Student: The target is a DUF6894 domain-containing protein from an unclassified Mesorhizobium: MPRYFFDINANGRHTADEIGVNLNSPDDVRHAVSWTLTAIAMEAKQPGPRSYIASVRDEFGDVVYTATLTFTDTFDEARRLP

The starting antibody Fv, numbered sequentially along each chain, is: VH: QVQLQESGPGLVKPSETLSLTCTVSGFSVSDYDNHWVRQAPGKGLEWLGVIYSDGSTDYNTPFTSRLTISVDTSKNQFSLKLSSVTAADTAVYYCARELGLALEHWGQGTLVTVSS VL: EIVLTQSPDFQSVTPKEKVTITCRASQSVGLNLHWYQQKPDQSPKLLIKHVSLLVSGIPSRFSGSGSGTDFTLTINSLEAEDAATYYCQQNFDGISTFGQGTKLEIK

Here is the predicted structure of the unmutated complex.
């Protein structure tokens, strides 16, 4: 069963995975990444724009999958009258 | 190689402050969220609290008045202080590093006995 | 506070049997449910994170499932080395908690 390492950048803070997880298929990698990023984003305490980037490495150190989850917001500038 | 190592006195008198340090290597203490967990003899695991990479903390509800977790980035350490201890605080104390919400790396633990 | 209740507290099992341990949360924890193994006089070891993601180096006979409030750790074909105490942990909504533990012994 192939091993993958999920390195996470959360709003500029980088955390490296030295243990990894065993996954059987590319579809399993995609689901595991989406699952992990969603879980991390749900626990975020800070308001405003947020960015979470997963870089998935294989056993040879090559990045084989990258995913980004972002939250952005804006106010309508036309409604901000002096 | 990632390592965490607890250190501190193994014996603490009742009413005094229990003070432990976790020395980490293979990563910067300020890049990860780091936890304290304890286990009384013959009992289950009890989560005590976390210090986040930004220096903020969360403590388990029973400990909010007695527990302080702090970090010393220059020594690559984070620490626990538990005030007003009783025999009920006798336990093995573990430090652990969080990755992706799970506690992936643990120290070996240190027994602290509260006894007169 | 989110309470995790494991079942059973203790089980004596025969090698090669399938073992199922449950963890029930007092409120939904989504996918933030993790399983640990602890052998006597050792630190806990992470087995499964996020309900079902098997950590590298853990034998494939271990698996996890569930969602929301009801979670299961399964050991397909128990081995003697699996005698240990197993804990579930939630790390949802700031305050983490552990289940009370499930001790497995070999018959």
């Amino acid at each position: 069963m192939p091993r993958y390492f999920f390195d996470i950048n959360a709003n500029g803070r980088h955390t490296a995975d030295e243990i990894g997880v065993n996954l059987n298929s590319p579809d399993d990698v995609r689901h595991a990444v989406s699952w992990t990023l969603t879980a991390i984003a749900m626990e975020a305490k800070q308001p405003g724009p947020r960015s979470y980037i997963a870089s998935v490495r294989d056993e040879f150190g090559d990045v084989v999958y990258t995913a980004t989850l972002t939250f952005t917001d804006t106010f309508d500038e036309a409604r901000r009258l002096p | 190689q990632v390592q965490l190592q607890e250190s501190g006195p193994g014996l603490v008198k009742p009413s005094e402050t229990l003070s432990l340090t976790c020395t980490v290597s293979g990563f910067s203490v300020s890049d990860y969220d780091n936890h304290w967990v304890r286990q009384a003899p013959g009992k289950g695991l009890e989560w005590l609290g976390v210090i986040y990479s930004d220096g903020s903390t969360d403590y388990n509800t029973p400990f909010t008045s007695r527990l302080t977790i702090s970090v010393d980035t220059s020594k690559n350490q984070f620490s626990l202080k538990l005030s007003s201890v009783t025999a009920a605080d006798t336990a093995v104390y573990y430090c652990a590093r969080e990755l992706g919400l799970a506690l992936e790396h643990w120290g070996q633990g240190t027994l602290v006995t509260v006894s007169s | 506070e989110i309470v995790l209740t494991q079942s059973p507290d203790f089980q004596s099992v025969t090698p090669k049997e399938k073992v199922t341990i449950t963890c029930r949360a007092s409120q939904s924890v989504g996918l933030n449910l993790h399983w640990y193994q602890q052998k006597p006089d050792q630190s806990p070891k992470l087995l499964i994170k996020h309900v079902s993601l098997l950590v590298s180096g853990i034998p494939s006979r271990f698996s996890g499932s569930g969602s929301g409030t009801d979670f299961t750790l399964t050991i397909n074909s128990l081995e003697a080395e699996d005698a240990a105490t197993y804990y579930c942990q939630q790390n949802f909504d700031g305050i983490s908690t552990f289940g009370q533990g499930t001790k497995l012994e070999i018959k």

Tutor: All structures and effects of edits here come from computational prediction, not measurement.

Student: The first round pairs H:G100H in heavy-chain CDR-H3 with L:F92K in light-chain CDR-L3. What happens?

Tutor: Predicted affinity increases greatly, making this the incumbent. The glycine only grazes target I40, whereas histidine packs against target F6, I8 and I40 and hydrogen-bonds to T15. L:K92 gives up phenylalanine's contact with target M42 but adds a salt bridge to E43. Either edit could contribute.

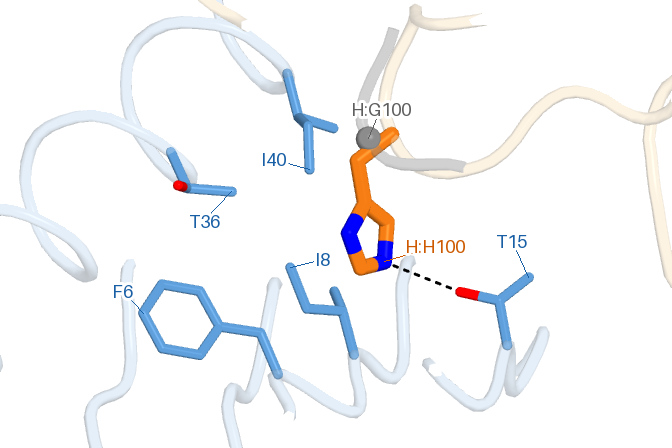
H:G100H near F6, I8, T15 and I40, with the old side chain gray, the new orange and target residues blue. The close-ups each come from a single predicted structure, whose polar contacts are dashed; the text goes by what most predictions agree on, which may be fewer bonds.

Student: And L:N32D, in CDR-L1?

Tutor: Predicted affinity decreases, so the incumbent stays. Asparagine hydrogen-bonds to target E43; aspartate puts a negative charge beside that glutamate, probably repelling it.

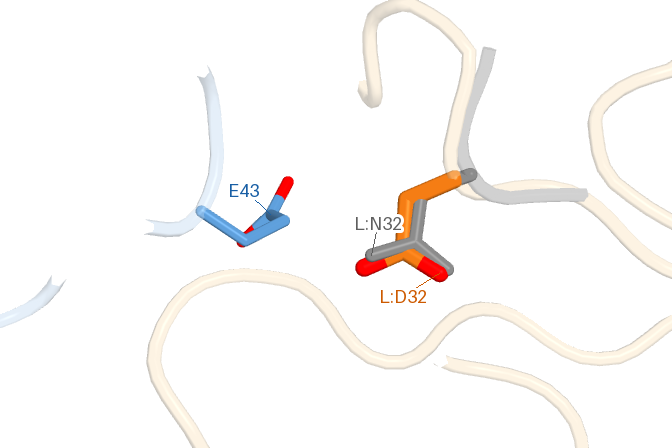
L:N32D beside target E43.

Student: What about H:H105W in CDR-H3, with L:K92N?

Tutor: Predicted affinity is essentially unchanged, and neither is kept. Tryptophan preserves packing against target I19 and adds a hydrogen bond to E18. L:N92 still rests against E43, without the salt bridge. The effects may cancel, or both may be small.

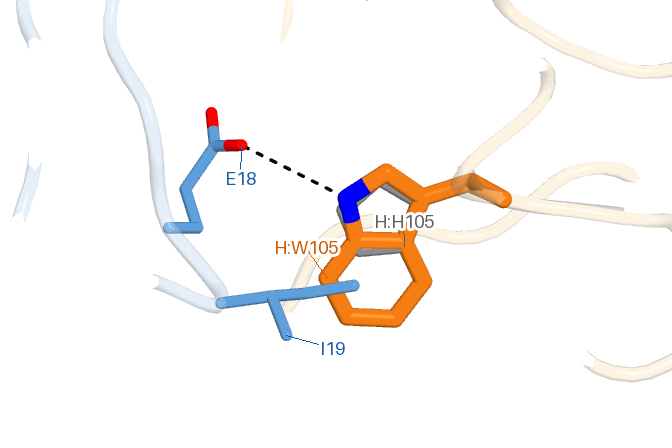
H:H105W with target E18 and I19.

Student: How do H:L99D in CDR-H3 and L:V51I in CDR-L2 fare?

Tutor: The pair is predicted to bind more weakly and is dropped. H:L99 packs against target D17, while aspartate brings a like charge near E18. That repulsion may outweigh the isoleucine's fuller contact with W35.

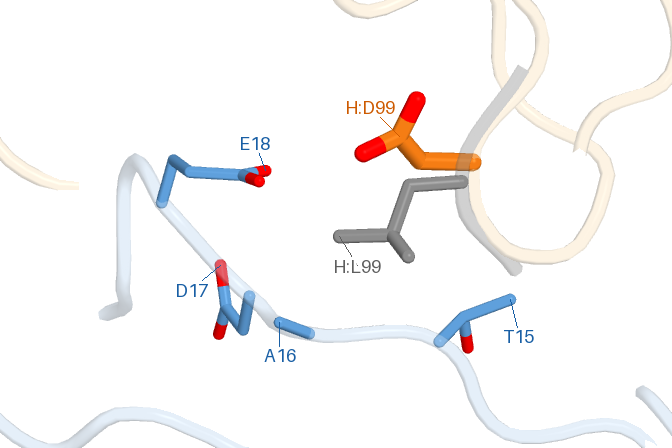
H:L99D alongside target T15, A16, D17 and E18.

Student: And L:V51I alone?

Tutor: Predicted affinity increases, and the edit joins the incumbent. Valine scarcely reaches W35 on the target helix; isoleucine, one carbon larger, packs against it. Nearby, L:L31 gains contacts with T38 and M42. This points to H:L99D as the previous round's liability.

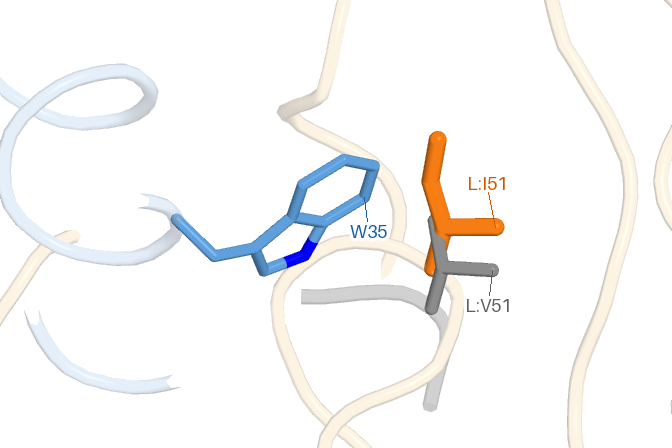
L:V51I next to target W35.

Student: What comes of combining H:R97N, L:G30P and L:V55Q?

Tutor: Predicted affinity decreases sharply, so none is retained. CDR-H3 loses the salt bridge from H:R97 to target E18. The CDR-L1 proline gains packing against M42, but L:L31 loses it, and L:I51 loses its packing against W35. In CDR-L2, glutamine only skims the target's I19 loop, as valine does. This round cannot apportion the blame.

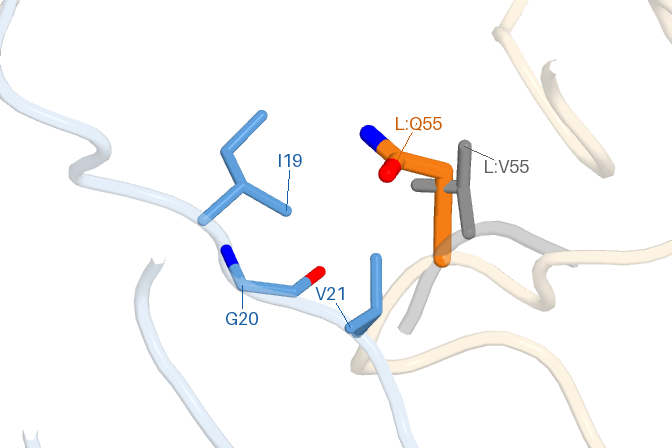
L:V55Q near target I19, G20 and V21.

Student: How about H:H105F, L:N32Y and L:V55L?

Tutor: This variant is predicted to bind more weakly, and the incumbent stands. Phenylalanine adds packing against target E18, and leucine against I19. Tyrosine trades the hydrogen bond to E43 for one to A39's backbone, while L:L31 loses T38 and A39, and H:D33 loses its salt bridge to R13. The bulky tyrosine may disturb its neighbors, though its effect is not isolated.

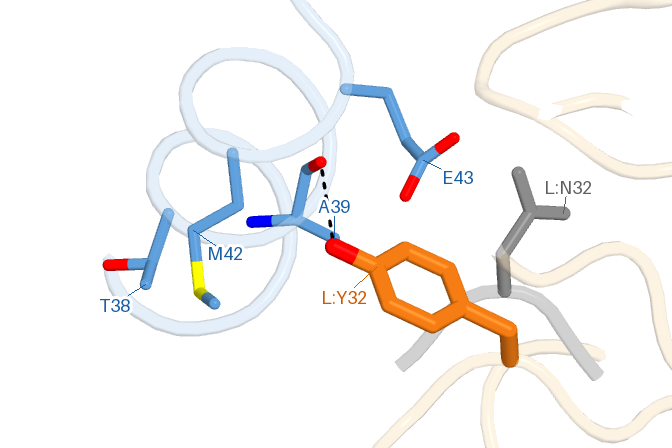
L:N32Y among target T38, A39, M42 and E43.

Student: What does L:K92G do?

Tutor: It decreases predicted affinity, so lysine stays. Glycine forfeits both the salt bridge and the packing against target E43. Since the tolerated variant with L:N92 keeps that packing, side-chain contact may matter here, not just charge.

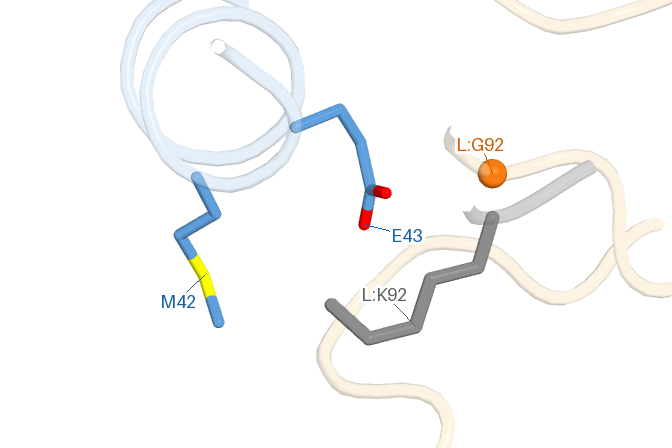
L:K92G beside target M42 and E43.

Student: And L:L31K, in CDR-L1?

Tutor: Predicted binding is about level, and leucine remains. Lysine still lies against target W35 and A39, swaps packing for a hydrogen bond at T38, and loses M42. Its long hydrocarbon stem plausibly stands in for leucine.

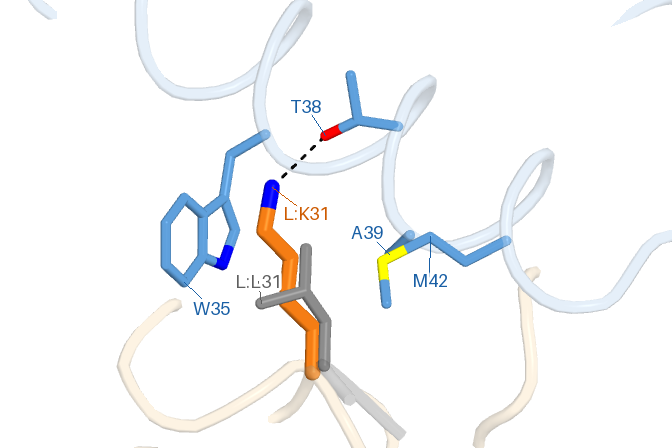
L:L31K with target W35, T38, A39 and M42.

Student: What happens with H:R97Y?

Tutor: The design is predicted to bind far more weakly, so arginine stays. Tyrosine merely brushes target I19 and cannot replace the salt bridge to E18. The variant containing H:R97N loses the same bridge, suggesting that this charge pair matters greatly.

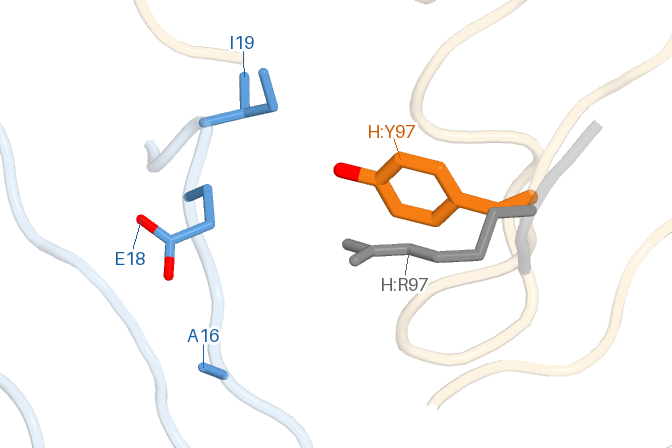
H:R97Y near target A16, E18 and I19.

Student: What of H:V29I, H:L101G and L:D93S together?

Tutor: Predicted affinity decreases, and all are discarded. Neither valine nor isoleucine at that CDR-H1 position steadily touches the target. In CDR-L3, serine keeps the backbone hydrogen bond to target E43 and removes a like charge. Glycine, however, strips away CDR-H3's packing against A39 and E43. That is a plausible cause, although contacts with R13, F6 and T36 also disappear elsewhere.

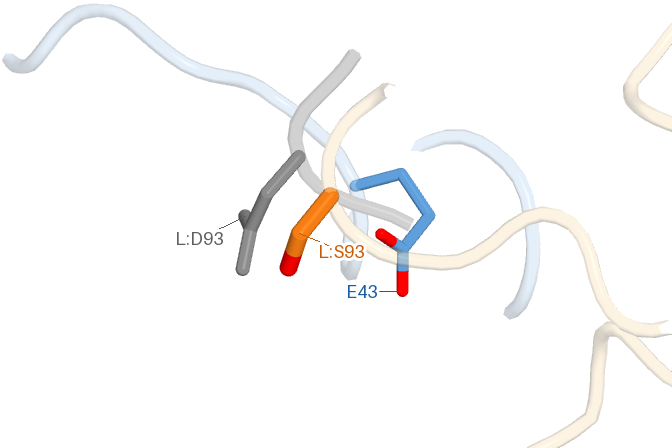
L:D93S next to target E43.

Student: And L:L54Q, in CDR-L2?

Tutor: Predicted affinity holds steady, leaving the incumbent in place. Leucine hardly meets the target, whereas glutamine hydrogen-bonds to N22 through both backbone and side chain. But L:S56 loses its hydrogen bonds to R3 and N22, perhaps offsetting the gain.

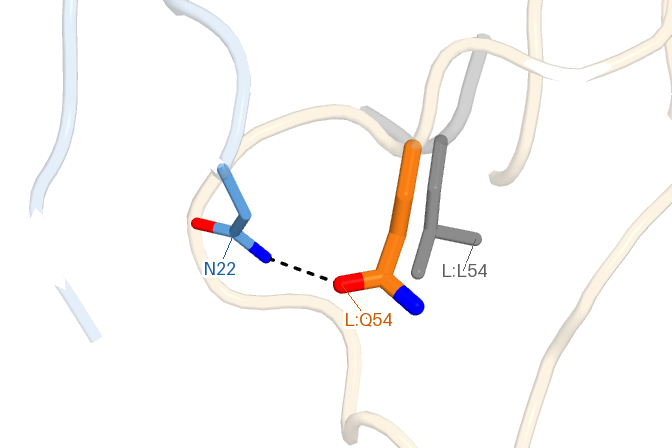
L:L54Q beside target N22.

Student: How does H:H100L do with L:K92G?

Tutor: A large decrease in predicted affinity rules the pair out. Leucine keeps target I8 and I40 and adds T36, but loses F6 and the hydrogen bond to T15. Glycine again lets go of E43. The drop exceeds that for L:K92G alone, suggesting that histidine's polar ring suits this site better than a purely hydrophobic side chain.

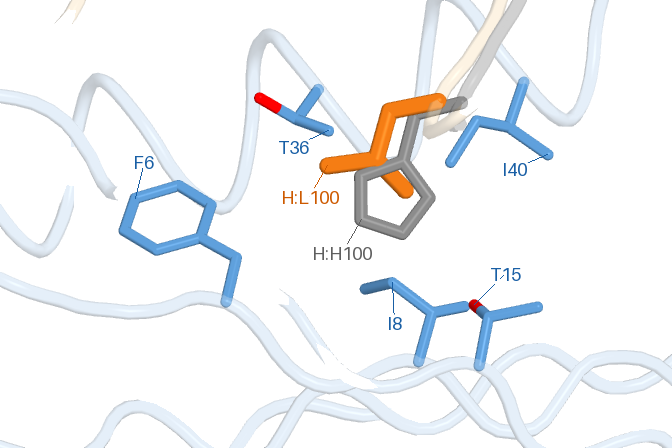
H:H100L among target F6, I8, T15, T36 and I40.

Student: What about L:L54N and L:S56F, both in CDR-L2?

Tutor: There is no clear change in predicted affinity, and neither is adopted. Asparagine, like leucine, makes only glancing contact. Phenylalanine lacks serine's hydrogen bonds to target R3 and N22 but packs against both and keeps the backbone bond to G20, which may compensate.

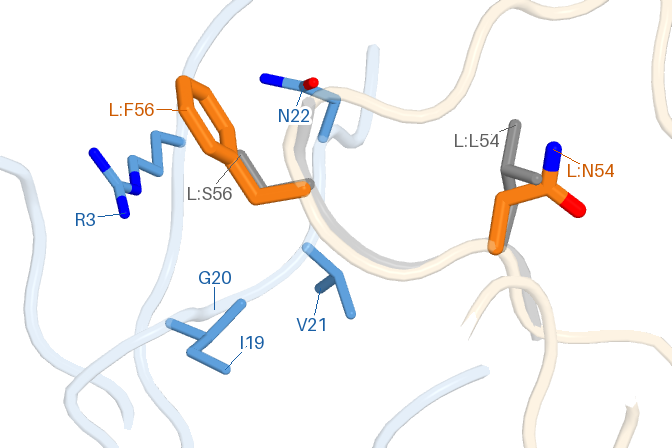
L:S56F and L:L54N with target R3 and I19 through N22.

Student: And L:V55L by itself?

Tutor: Predicted affinity stays about the same, as does the choice of incumbent. Leucine packs against target I19, which valine only grazes, and H:H105 gains a hydrogen bond to E18. Meanwhile H:E104 loses I19, so this may be an even exchange.

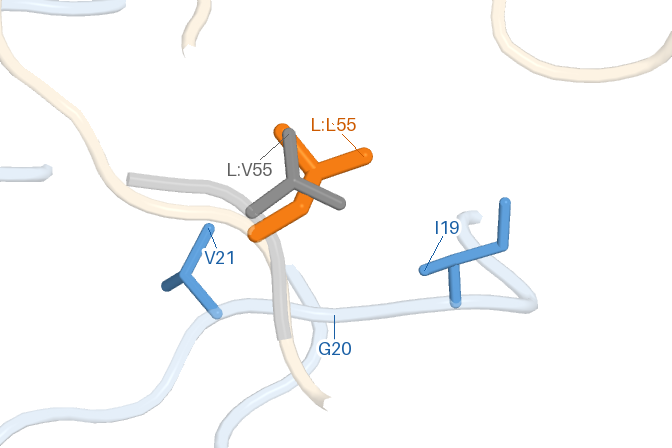
L:V55L near target I19, G20 and V21.

Student: What do L:S52I, L:L54Q and L:V55L do together in CDR-L2?

Tutor: This design is predicted to bind more tightly and becomes the incumbent. Isoleucine packs against target W35, which serine scarcely reaches. Glutamine hydrogen-bonds to N22, while leucine meets I19 and adds a backbone bond to N22. Those two edits are each neutral alone, so the gain may come from L:S52I or from the combination.

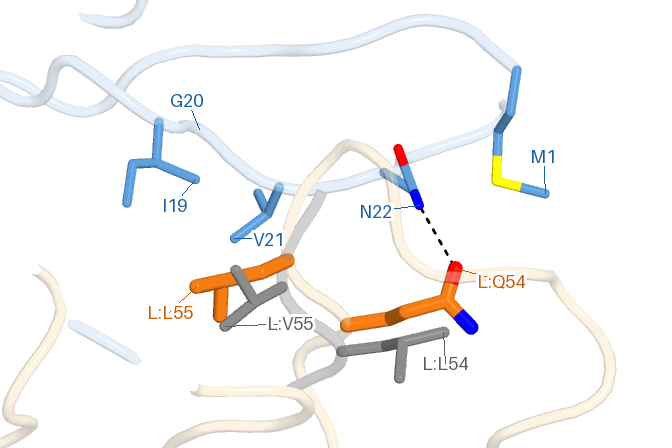
L:V55L and L:L54Q alongside target I19 through N22.

Student: And H:Y32N, H:R97Y and L:G94Q?

Tutor: Predicted affinity decreases steeply, and the incumbent is kept. In CDR-H1, asparagine retains contact with target T15 but loses tyrosine's hydrogen bond to A16's backbone. In CDR-L3, glutamine only brushes K45, as glycine does. The E18 salt bridge vanishes again, and given its effect alone, H:R97Y could explain much of the drop.

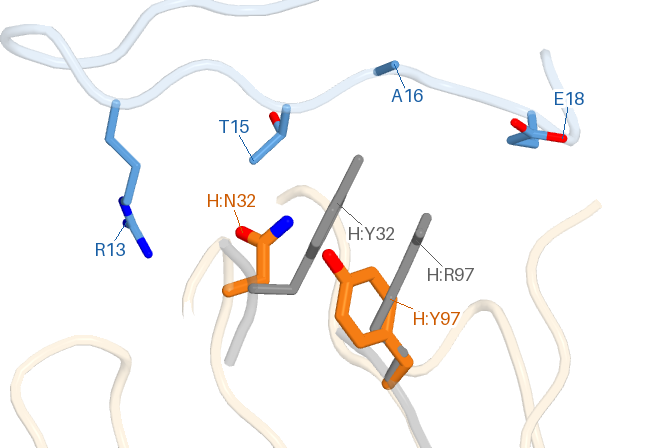
H:Y32N and H:R97Y with target R13, T15, A16 and E18.

Student: Where does that leave the design?

Tutor: The best overall carries H:G100H, L:V51I, L:S52I, L:L54Q, L:V55L and L:F92K. It has a confidently modelled interface and is predicted to bind far more tightly than the start: VH: QVQLQESGPGLVKPSETLSLTCTVSGFSVSDYDNHWVRQAPGKGLEWLGVIYSDGSTDYNTPFTSRLTISVDTSKNQFSLKLSSVTAADTAVYYCARELHLALEHWGQGTLVTVSS VL: EIVLTQSPDFQSVTPKEKVTITCRASQSVGLNLHWYQQKPDQSPKLLIKHIILQLSGIPSRFSGSGSGTDFTLTINSLEAEDAATYYCQQNKDGISTFGQGTKLEIK

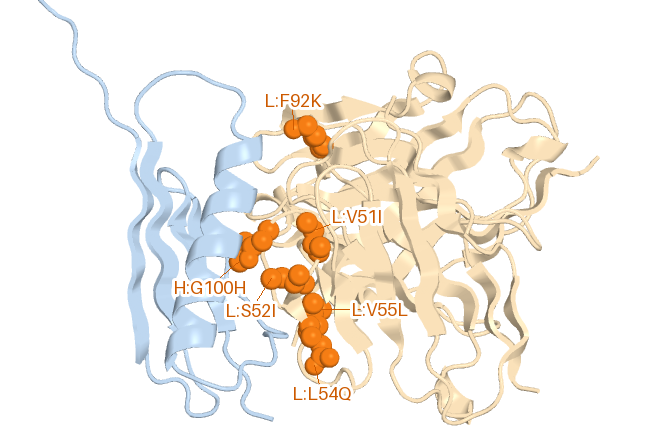
The whole final complex, with the target pale blue, the binder pale orange and side chains that differ from the start as orange spheres.

Student: So what does this target want from a binder?

Tutor: The predictions favor positive partners for its glutamates: H:R97 for E18 above all, and L:K92 for E43, where packing also seems to count. They favor histidine at H:100, touching F6, I8 and I40 while bonding to T15. Along the target helix they favor hydrophobic side chains: L:I51 and perhaps L:I52 against W35, and probably H:L101 against A39. The loop from I19 to N22 accepts varied partners, with L:Q54 and L:L55 appearing in an improved design only alongside L:I52.

For predicted affinity, avoid acidic residues at L:32 and H:99, which face the target's own acids, and glycine where a side chain supplies packing. Extra contacts are not enough in themselves, since a gain at one position often comes with a loss nearby.